Tracing a nanobody interface with an ArnR1-like winged helix-turn-helix protein

The starting design was a 121-residue nanobody (VHH) modelled against an ArnR1-like winged helix-turn-helix domain-containing protein from unclassified Nitrososphaerota. It sat with CDR3 against the target's helices, while all three CDRs and part of the framework gathered around a strand and the loop that follows it. The structures were computed, and every statement about binding is a prediction drawn from those models, not a measurement.

Target sequence: MSAAYGTNLMSSVMEGKTISRKVNFRCKHEILRDILGYVKEQPRIKTHIMHHCNLSYTMLSFYLQLCIGMGLLVWDLSNSGALRITESGHRLFQVLMMLKGGM

Starting nanobody: QVQLVESGGGLVQAGGSLRLSCAASGRTDGINAMGWFRQAPGKEREFVAVVYWIGGTTDYAHSVKGRFTISRDNAKNTVYLQMNSLKPEDTAVYYCAVDIILSAIENKIYWGQGTQVTVSS

In silico complex, binder last:
């Protein structure tokens, strides 16, 4: 968490103004966490991922390429058109949740 | 642009075993998974088993778990289905499928011609 010192270093304070604009935009690990968290519950088609995770088509393409390329998601052959989370995807999701919540 | 050749089907008595093979050829870049589906007369095609190319993870329809085993040979782009303890209700045409990644947001499934498995009581 960006604490009262969300500027805990001067770089974080200088990003305070940038942080208010950044609060309107998720960083990459937050988007990955949102996608993996949604897909881990059950296989999801890409349009549902796009809408649930509030992504543009361009961002959906980028993150699906990343997730499939890193082996975090795969196309679910048993459920045509859907993506399924892998064991690696589950592991990364847990790491990303630890970053968000501080375990 | 992908061709699948199944083999290994036939007639077998209940309790028996069969081993199906399926080789993929052509443009096989980007294989995501290979698997088996089956279709009995008058029924919809149903999922049987899948193996994913990255990681080698497998999955099975509940009706075949513990009896069927899917395996692969990545170098030959070939998938196998070992079917043990066969039952008359396993009688169907078995189709091999390969799932090819075309782009970040698009894939295509190619199907074999099917091989008949008949289990008599």
């Amino acid at each position: 968490m960006s604490a009262a010192y969300g500027t805990n270093l001067m770089s974080s304070v200088m990003e305070g103004k940038t942080i208010s604009r950044k609060v309107n935009f998720r960083c990459k690990h937050e988007i990955l966490r949102d996608i993996l968290g949604y897909v881990k519950e059950q296989p999801r088609i890409k349009t549902h991922i796009m809408h649930h995770c509030n992504l543009s088509y361009t961002m959906l393409s980028f993150y699906l390429q990343l997730c499939i390329g890193m082996g975090l998601l795969v196309w679910d052959l048993s459920n045509s058109g859907a993506l399924r989370i892998t064991e690696s995807g589950h592991r990364l999701f847990q790491v990303l949740m630890m970053l968000k919540g501080g375990m | 642009q992908v061709q699948l050749v199944e083999s290994g089907g036939g007639l077998v008595q209940a309790g028996g075993s069969l081993r199906l093979s399926c080789a993929a050829s052509g443009r096989t870049d980007g294989i995501n998974a290979m698997g088996w589906f089956r279709q009995a007369p008058g029924k919809e095609r149903e999922f049987v088993a899948v193996v994913y190319w990255i990681g080698g993870t497998t999955d099975y329809a509940h009706s075949v778990k513990g009896r069927f085993t899917i395996s692969r040979d990545n170098a030959k782009n070939t998938v196998y289905l070992q079917m043990n303890s066969l039952k008359p209700e396993d009688t169907a045409v078995y189709y091999c499928a390969v799932d090819i990644i075309l782009s970040a947001i698009e894939n295509k499934i190619y199907w074999g011609q099917g091989t008949q498995v008949t289990v008599s009581s």

Numbering runs sequentially along each chain, not by an antibody scheme. In CDR1, Asn32 lay against target Trp75 and hydrogen-bonded to its backbone. In CDR2, Tyr52 rested on target Val74 and Arg84 and hydrogen-bonded to Asp76 and the Leu77 backbone. Binder Phe37, Val50 and Ile109 surrounded target Leu77, with binder Phe47 against target Ser78. In CDR3, Ala104 and Ile105 met the helices, and Asn107 leaned on target Trp75. Every substitution below was made in the binder, and each candidate was built on and compared with the running best, initially this design.

The first candidate changed Asn107 to Trp and Ile109 to Ser, and was strongly disfavored by the calculation. The original residues had covered target Trp75 and Leu77, respectively, and the variant could not be placed reliably. A bulky indole may have crowded Trp75, or a small polar serine may have left Leu77 exposed, but the effects could not be separated.

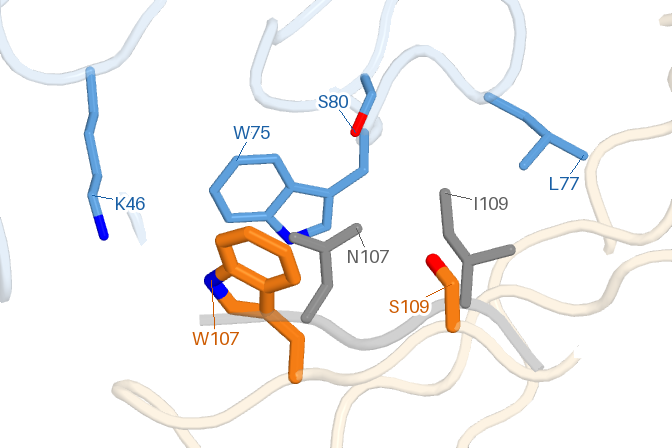
Asn107 to Trp and Ile109 to Ser, overlaid on the earlier pose, with old side chains in gray, new ones in orange, and target Lys46, Trp75, Leu77 and Ser80 in blue. Dashes in these pictures mark polar contacts in a single prediction; a bond that most other predictions lack is treated as absent in the text.

Tyr52 to Gln together with Ile105 to Met was predicted to impair binding. Tyr52 had supplied ring packing and hydrogen bonds, while Ile105 had nestled among target Lys46, Tyr57, Ser61 and Leu64, its backbone hydrogen-bonded to Lys46. No dependable pose emerged. Both replacements are more flexible and plausibly filled these sites less precisely.

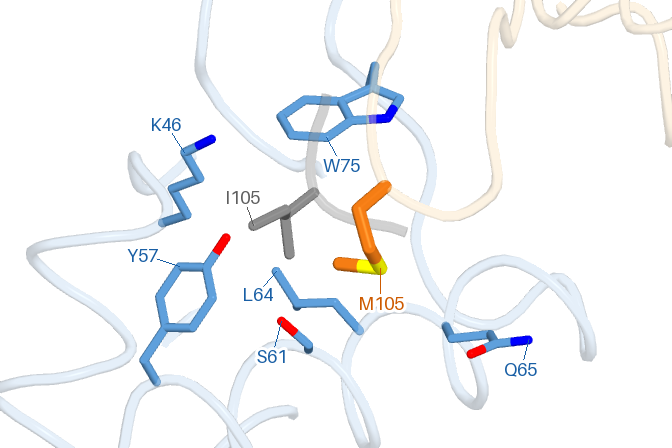
Ile105 to Met, overlaid on the earlier pose, among target Lys46, Tyr57, Ser61, Leu64, Gln65 and Trp75.

With Gly35 to Lys and Ile105 to Gly, the nanobody was expected to be a much weaker binder. Gly35 in CDR1 had only grazed target Leu77, and the new contacts were uncertain. Lysine would bring length and charge close to that leucine, while glycine at 105 would remove the side chain that lay on the helices. Either could have been costly.

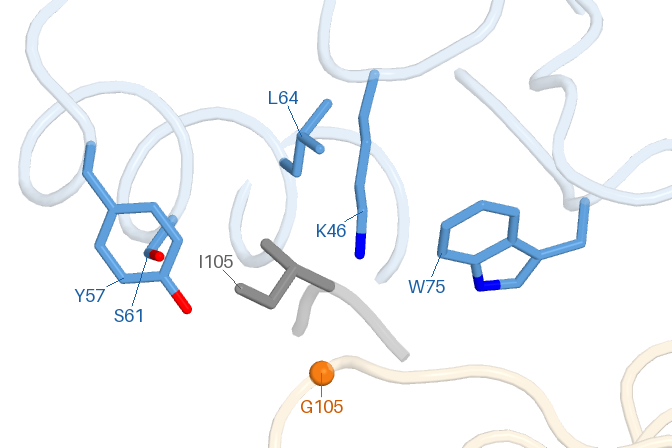
Ile105 to Gly, overlaid on the earlier pose, near target Lys46, Tyr57, Ser61 and Leu64.

Asn32 to Met gave a candidate predicted to bind far more weakly. The model did not settle on a clear arrangement. Methionine lacks asparagine's amide, so loss of the hydrogen bond to the backbone of target Trp75 is a reasonable explanation.

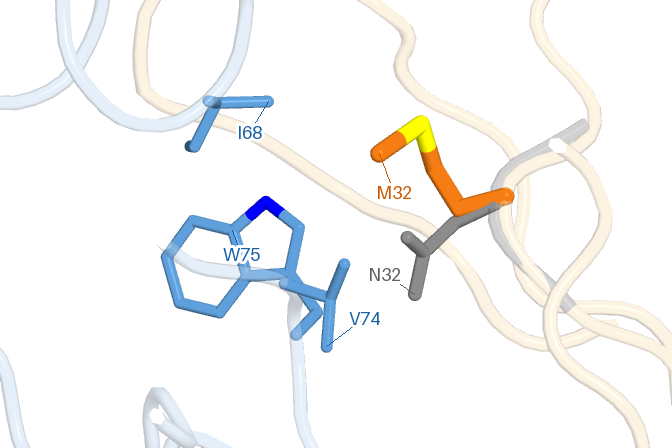
Asn32 to Met, overlaid on the earlier pose, beside target Ile68, Val74 and Trp75.

Ala104 to Gly was strongly favored by the calculation and became the running best. Alanine had pressed against target Ser61 and Gln65, whereas glycine only brushed Gln65. Next door, binder Ile105 gained contact with target Gln65 and lost it with Tyr57. The contacts alone do not explain so large a gain. Removing the methyl group may have relieved crowding against the helix, or glycine's backbone freedom may have let CDR3 turn more comfortably.

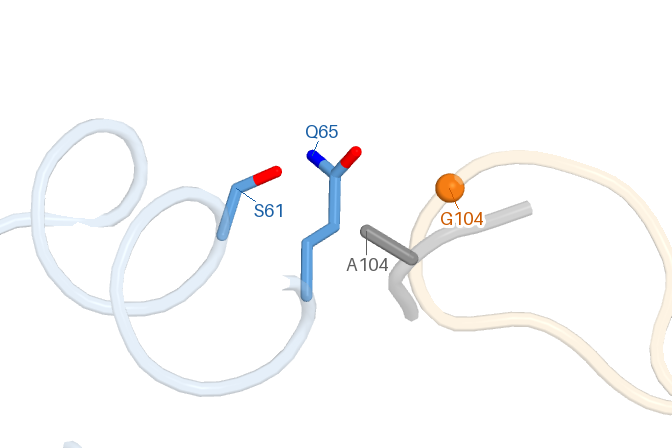
Ala104 to Gly beside target Ser61 and Gln65.

Ile54 to Val left predicted binding essentially unchanged, so the running best kept isoleucine. This CDR2 residue had rested on target Val74, and valine retained that contact while also meeting Gly71. Both side chains are branched and nonpolar, and they apparently served about equally well.

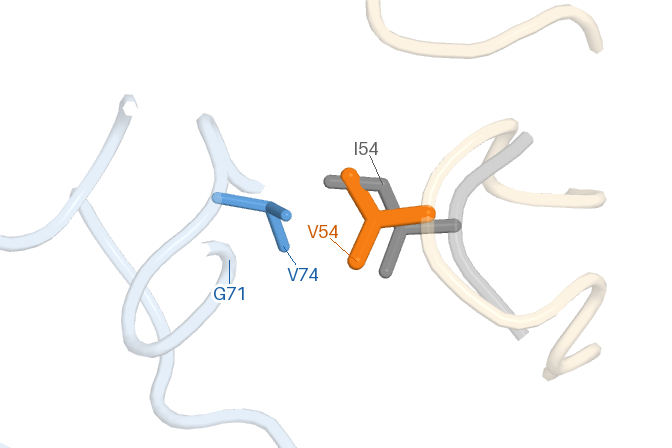
Ile54 to Val beside target Gly71 and Val74.

Pairing Val50 to Leu with Tyr52 to Phe was predicted to impair binding severely. In the running best, Val50 touched target Leu77, and Tyr52 hydrogen-bonded to target Asp76, Arg84 and the Leu77 backbone. The variant's position was unresolved. Phenylalanine lacks tyrosine's hydroxyl and leucine might crowd Leu77, but this pair could not show how much each mattered.

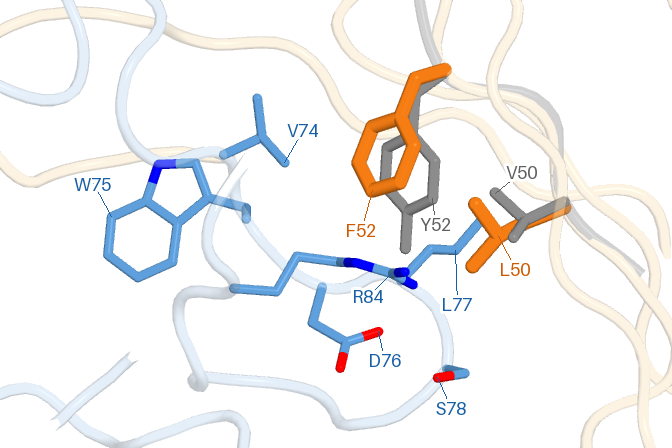
Val50 to Leu and Tyr52 to Phe, overlaid on the earlier pose, with target Val74 through Ser78 and Arg84.

Changing Ile109 to Phe was expected to make a much weaker binder. Isoleucine had formed part of the nonpolar cradle around target Leu77, and no trustworthy contacts could be assigned to its replacement. Since phenylalanine is also hydrophobic, the likelier problem was the size and flat shape of its ring.

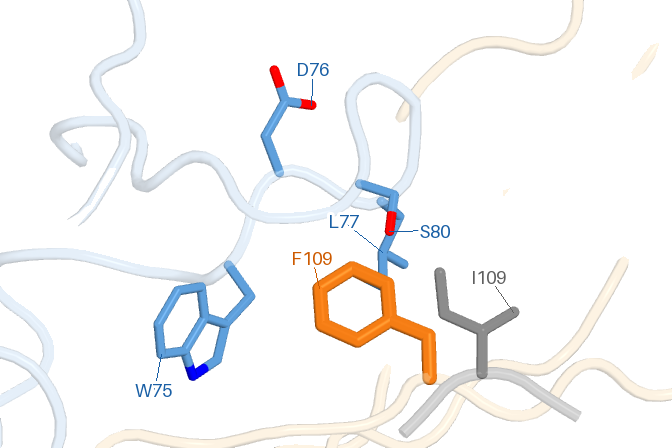
Ile109 to Phe near target Trp75, Asp76, Leu77 and Ser80.

Asn32 to Thr was heavily disfavored by the calculation. The packing and hydrogen bond at target Trp75 gave way to an uncertain pose. Threonine is polar, but its hydroxyl sits on a shorter, branched side chain and may not have reached the backbone as the amide did.

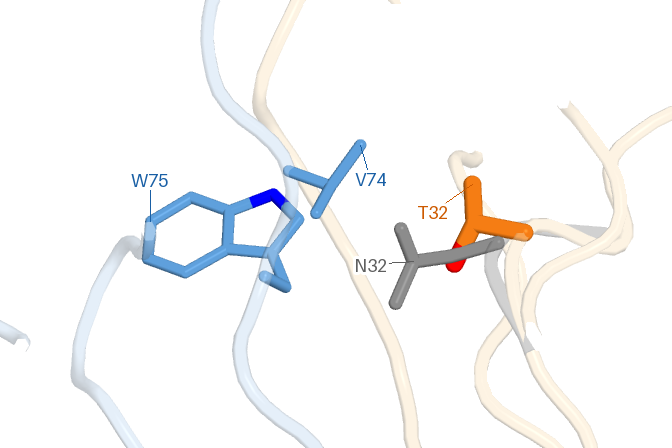
Asn32 to Thr, overlaid on the earlier pose, beside target Val74 and Trp75.

A candidate carrying Asp29 to Ser and Ile54 to Val was predicted to bind more tightly, and both substitutions joined Gly104 in the running best. Position 29 in CDR1 had no persistent target contact before or after. Val54 again added target Gly71 to its contact with Val74, and binder Ile105 regained target Tyr57. Because Val54 alone had been neutral on the same background, the gain probably came from Ser29 or from the combination. An indirect effect on loop shape or charge is possible, though the contacts did not establish one.

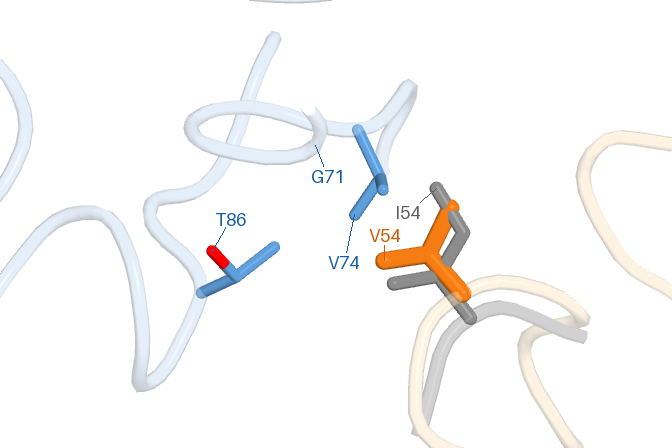
Ile54 to Val with target Gly71, Val74 and Thr86.

Tyr52 to Leu was predicted to weaken binding greatly. Tyrosine had spanned target Val74, Asp76 and Arg84, while the leucine variant found no convincing placement. Leucine offers neither a flat ring nor a hydroxyl, so it probably gave up both fit and polar contacts.

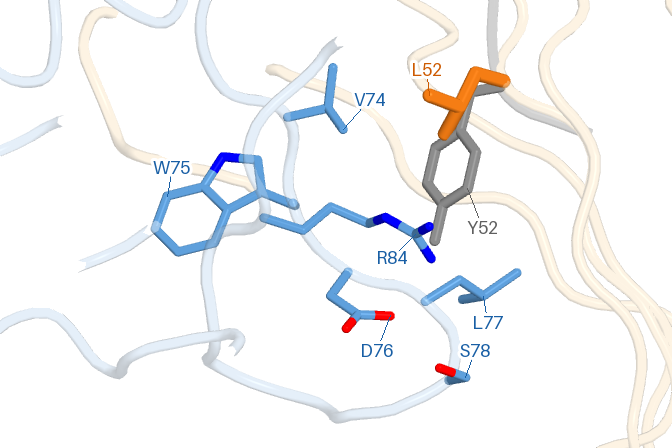
Tyr52 to Leu, overlaid on the earlier pose, with target Val74 through Ser78 and Arg84.

Tyr52 to Phe, now on its own, was strongly disfavored by the calculation. The ring still lay on target Val74 and Arg84, but the hydrogen bonds to Asp76, Arg84 and the Leu77 backbone disappeared, as did the packing on Asp76. Elsewhere, binder Ala97 picked up target Leu77, and binder Ile105 lost target Tyr57. The two side chains differ only by a hydroxyl, which makes this good evidence that the group mattered in the model.

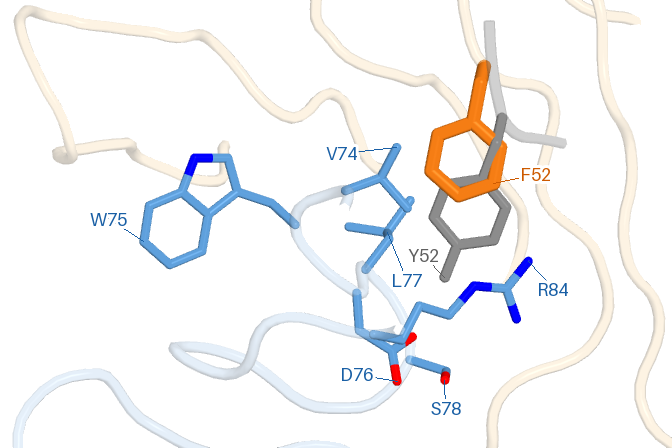
Tyr52 to Phe with target Val74 through Ser78 and Arg84.

After Ile109 was changed to Asn, the design was predicted to bind more weakly. Isoleucine's packing on target Leu77 dwindled to glancing contact with Leu77 and Ser80. A polar amide is a poor partner for leucine, and together with the phenylalanine result this suggests that the site suited a medium-sized aliphatic side chain.

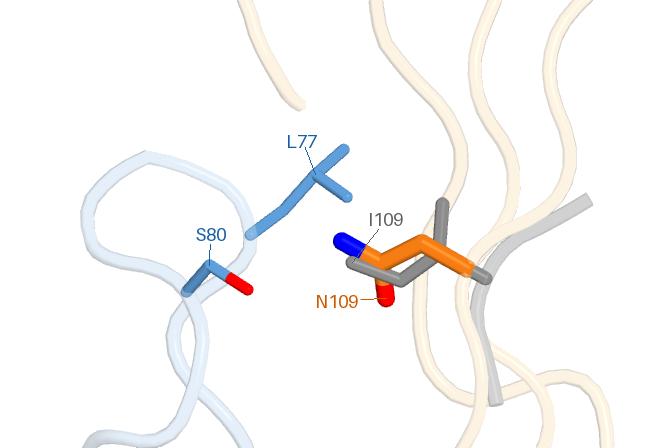
Ile109 to Asn beside target Leu77 and Ser80.

Asn32 to Ile was expected to yield a far weaker binder. Its contacts could not be modelled with confidence. Isoleucine is roughly asparagine's size, but its side chain cannot hydrogen-bond to the backbone of target Trp75, and extra hydrophobicity beside the tryptophan apparently did not compensate.

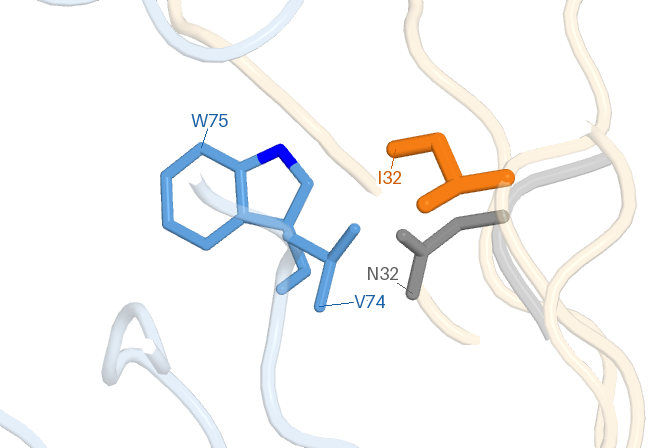
Asn32 to Ile beside target Val74 and Trp75.

Combining Asn32 to Leu with Ala33 to Phe was predicted to impair binding sharply. Asn32 had held target Trp75 and Ala33 had touched target Leu77, but the variant had no well-defined pose. Losing the amide could have been enough, given the other results at 32, although a large ring at 33 may also have obstructed Leu77.

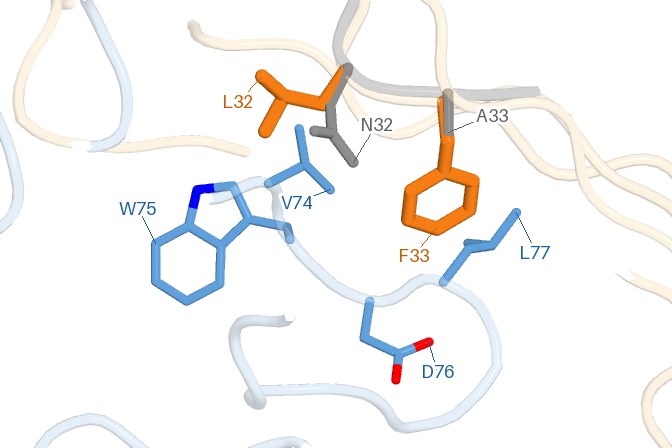
Asn32 to Leu and Ala33 to Phe, overlaid on the earlier pose, with target Val74 through Leu77.

Asp99 to Gln was predicted to improve binding and was carried into the running best. Aspartate, near the base of CDR3, had only skimmed target Trp75 and Leu77, whereas glutamine settled against both. Binder Ile101 also gained contact with target Ile68, while binder Ala33 eased off Leu77. A longer, uncharged side chain plausibly reached this nonpolar patch without the cost of burying a carboxylate.

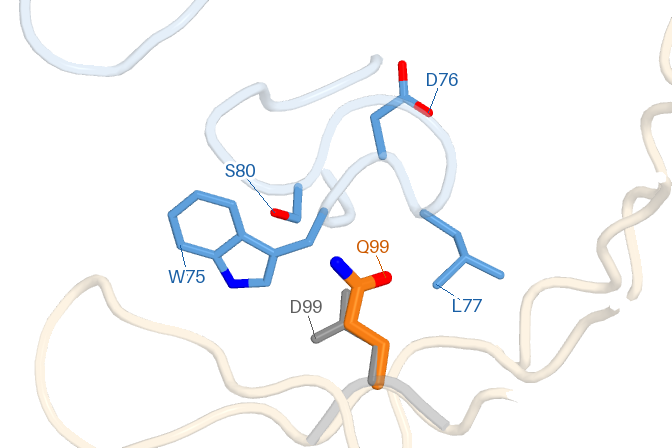
Asp99 to Gln near target Trp75, Asp76, Leu77 and Ser80.

Ala33 to Trp produced a design predicted to bind much more weakly. By then alanine made only faint contact with target Leu77, and the tryptophan variant could not be positioned with any certainty. Faint contact need not mean spare room, and the indole was probably too large for the space.

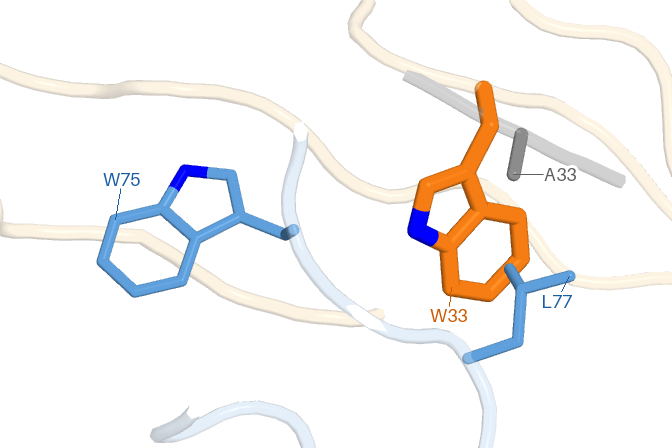
Ala33 to Trp beside target Trp75 and Leu77.

Ala33 to Met with Gly104 to Ser was strongly disfavored by the calculation. Ala33 had scarcely met target Leu77, Gly104 had no lasting target contact, and the variant lacked a reliable pose, so contacts explain little. Added bulk at either position would fit the earlier results, but neither substitution was isolated.

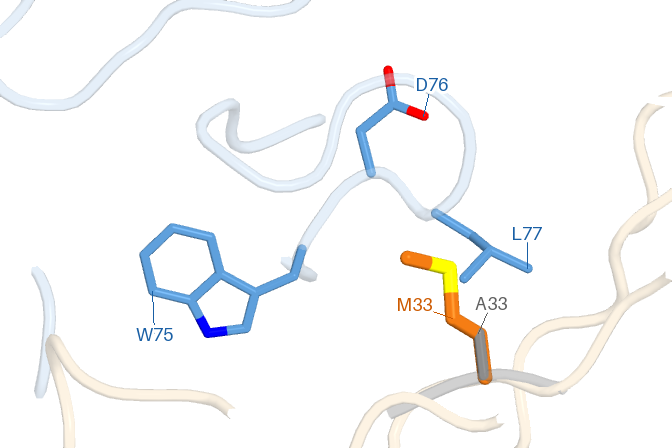
Ala33 to Met, overlaid on the earlier pose, near target Trp75, Asp76 and Leu77.

The best design overall carried Asp29 to Ser, Ile54 to Val, Asp99 to Gln and Ala104 to Gly. It was expected to be a much stronger binder than the starting nanobody, and its interface was modelled with confidence.

Final nanobody: QVQLVESGGGLVQAGGSLRLSCAASGRTSGINAMGWFRQAPGKEREFVAVVYWVGGTTDYAHSVKGRFTISRDNAKNTVYLQMNSLKPEDTAVYYCAVQIILSGIENKIYWGQGTQVTVSS

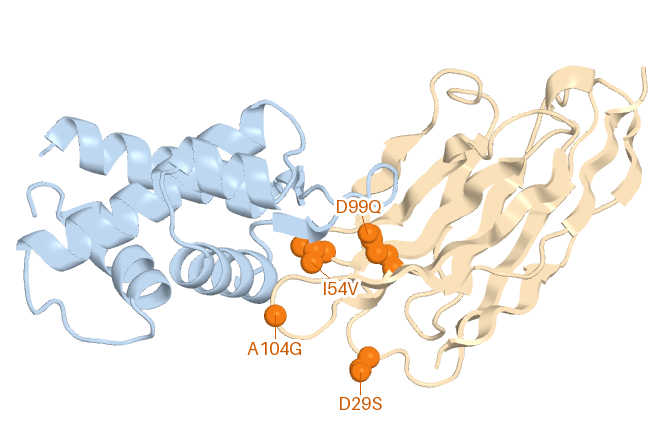
The whole final complex, with the target in pale blue, the binder in pale orange, and side chains that differ from the start as orange spheres.

For this target, the predictions favor a binder that grips the stretch from Val74 to Ser78 with precise hydrogen bonds and close nonpolar packing. That means asparagine at binder position 32 for the backbone of target Trp75, and tyrosine at 52, hydroxyl included, for target Asp76, Arg84 and the Leu77 backbone. Around target Leu77, they favor isoleucine at 109 and neutral glutamine over aspartate at 99, alongside binder Phe37 and Val50. Either valine or isoleucine at 54 can cover target Val74.

On the helical face, the favored arrangement has glycine at 104 beside Ile105, which in the final model lay against target Lys46, Tyr57, Leu60, Ser61, Leu64 and Gln65. That model also showed salt bridges from binder Asp59 to target Arg84 and from binder Glu106 to target Lys46, plus a hydrogen bond from binder Asn107 to the backbone of target Ser80, though none of these was tested alone. The predictions argue against replacing Asn32 or Tyr52, even with close relatives, against a polar or aromatic residue at 109, and against adding bulk at 33 or 104.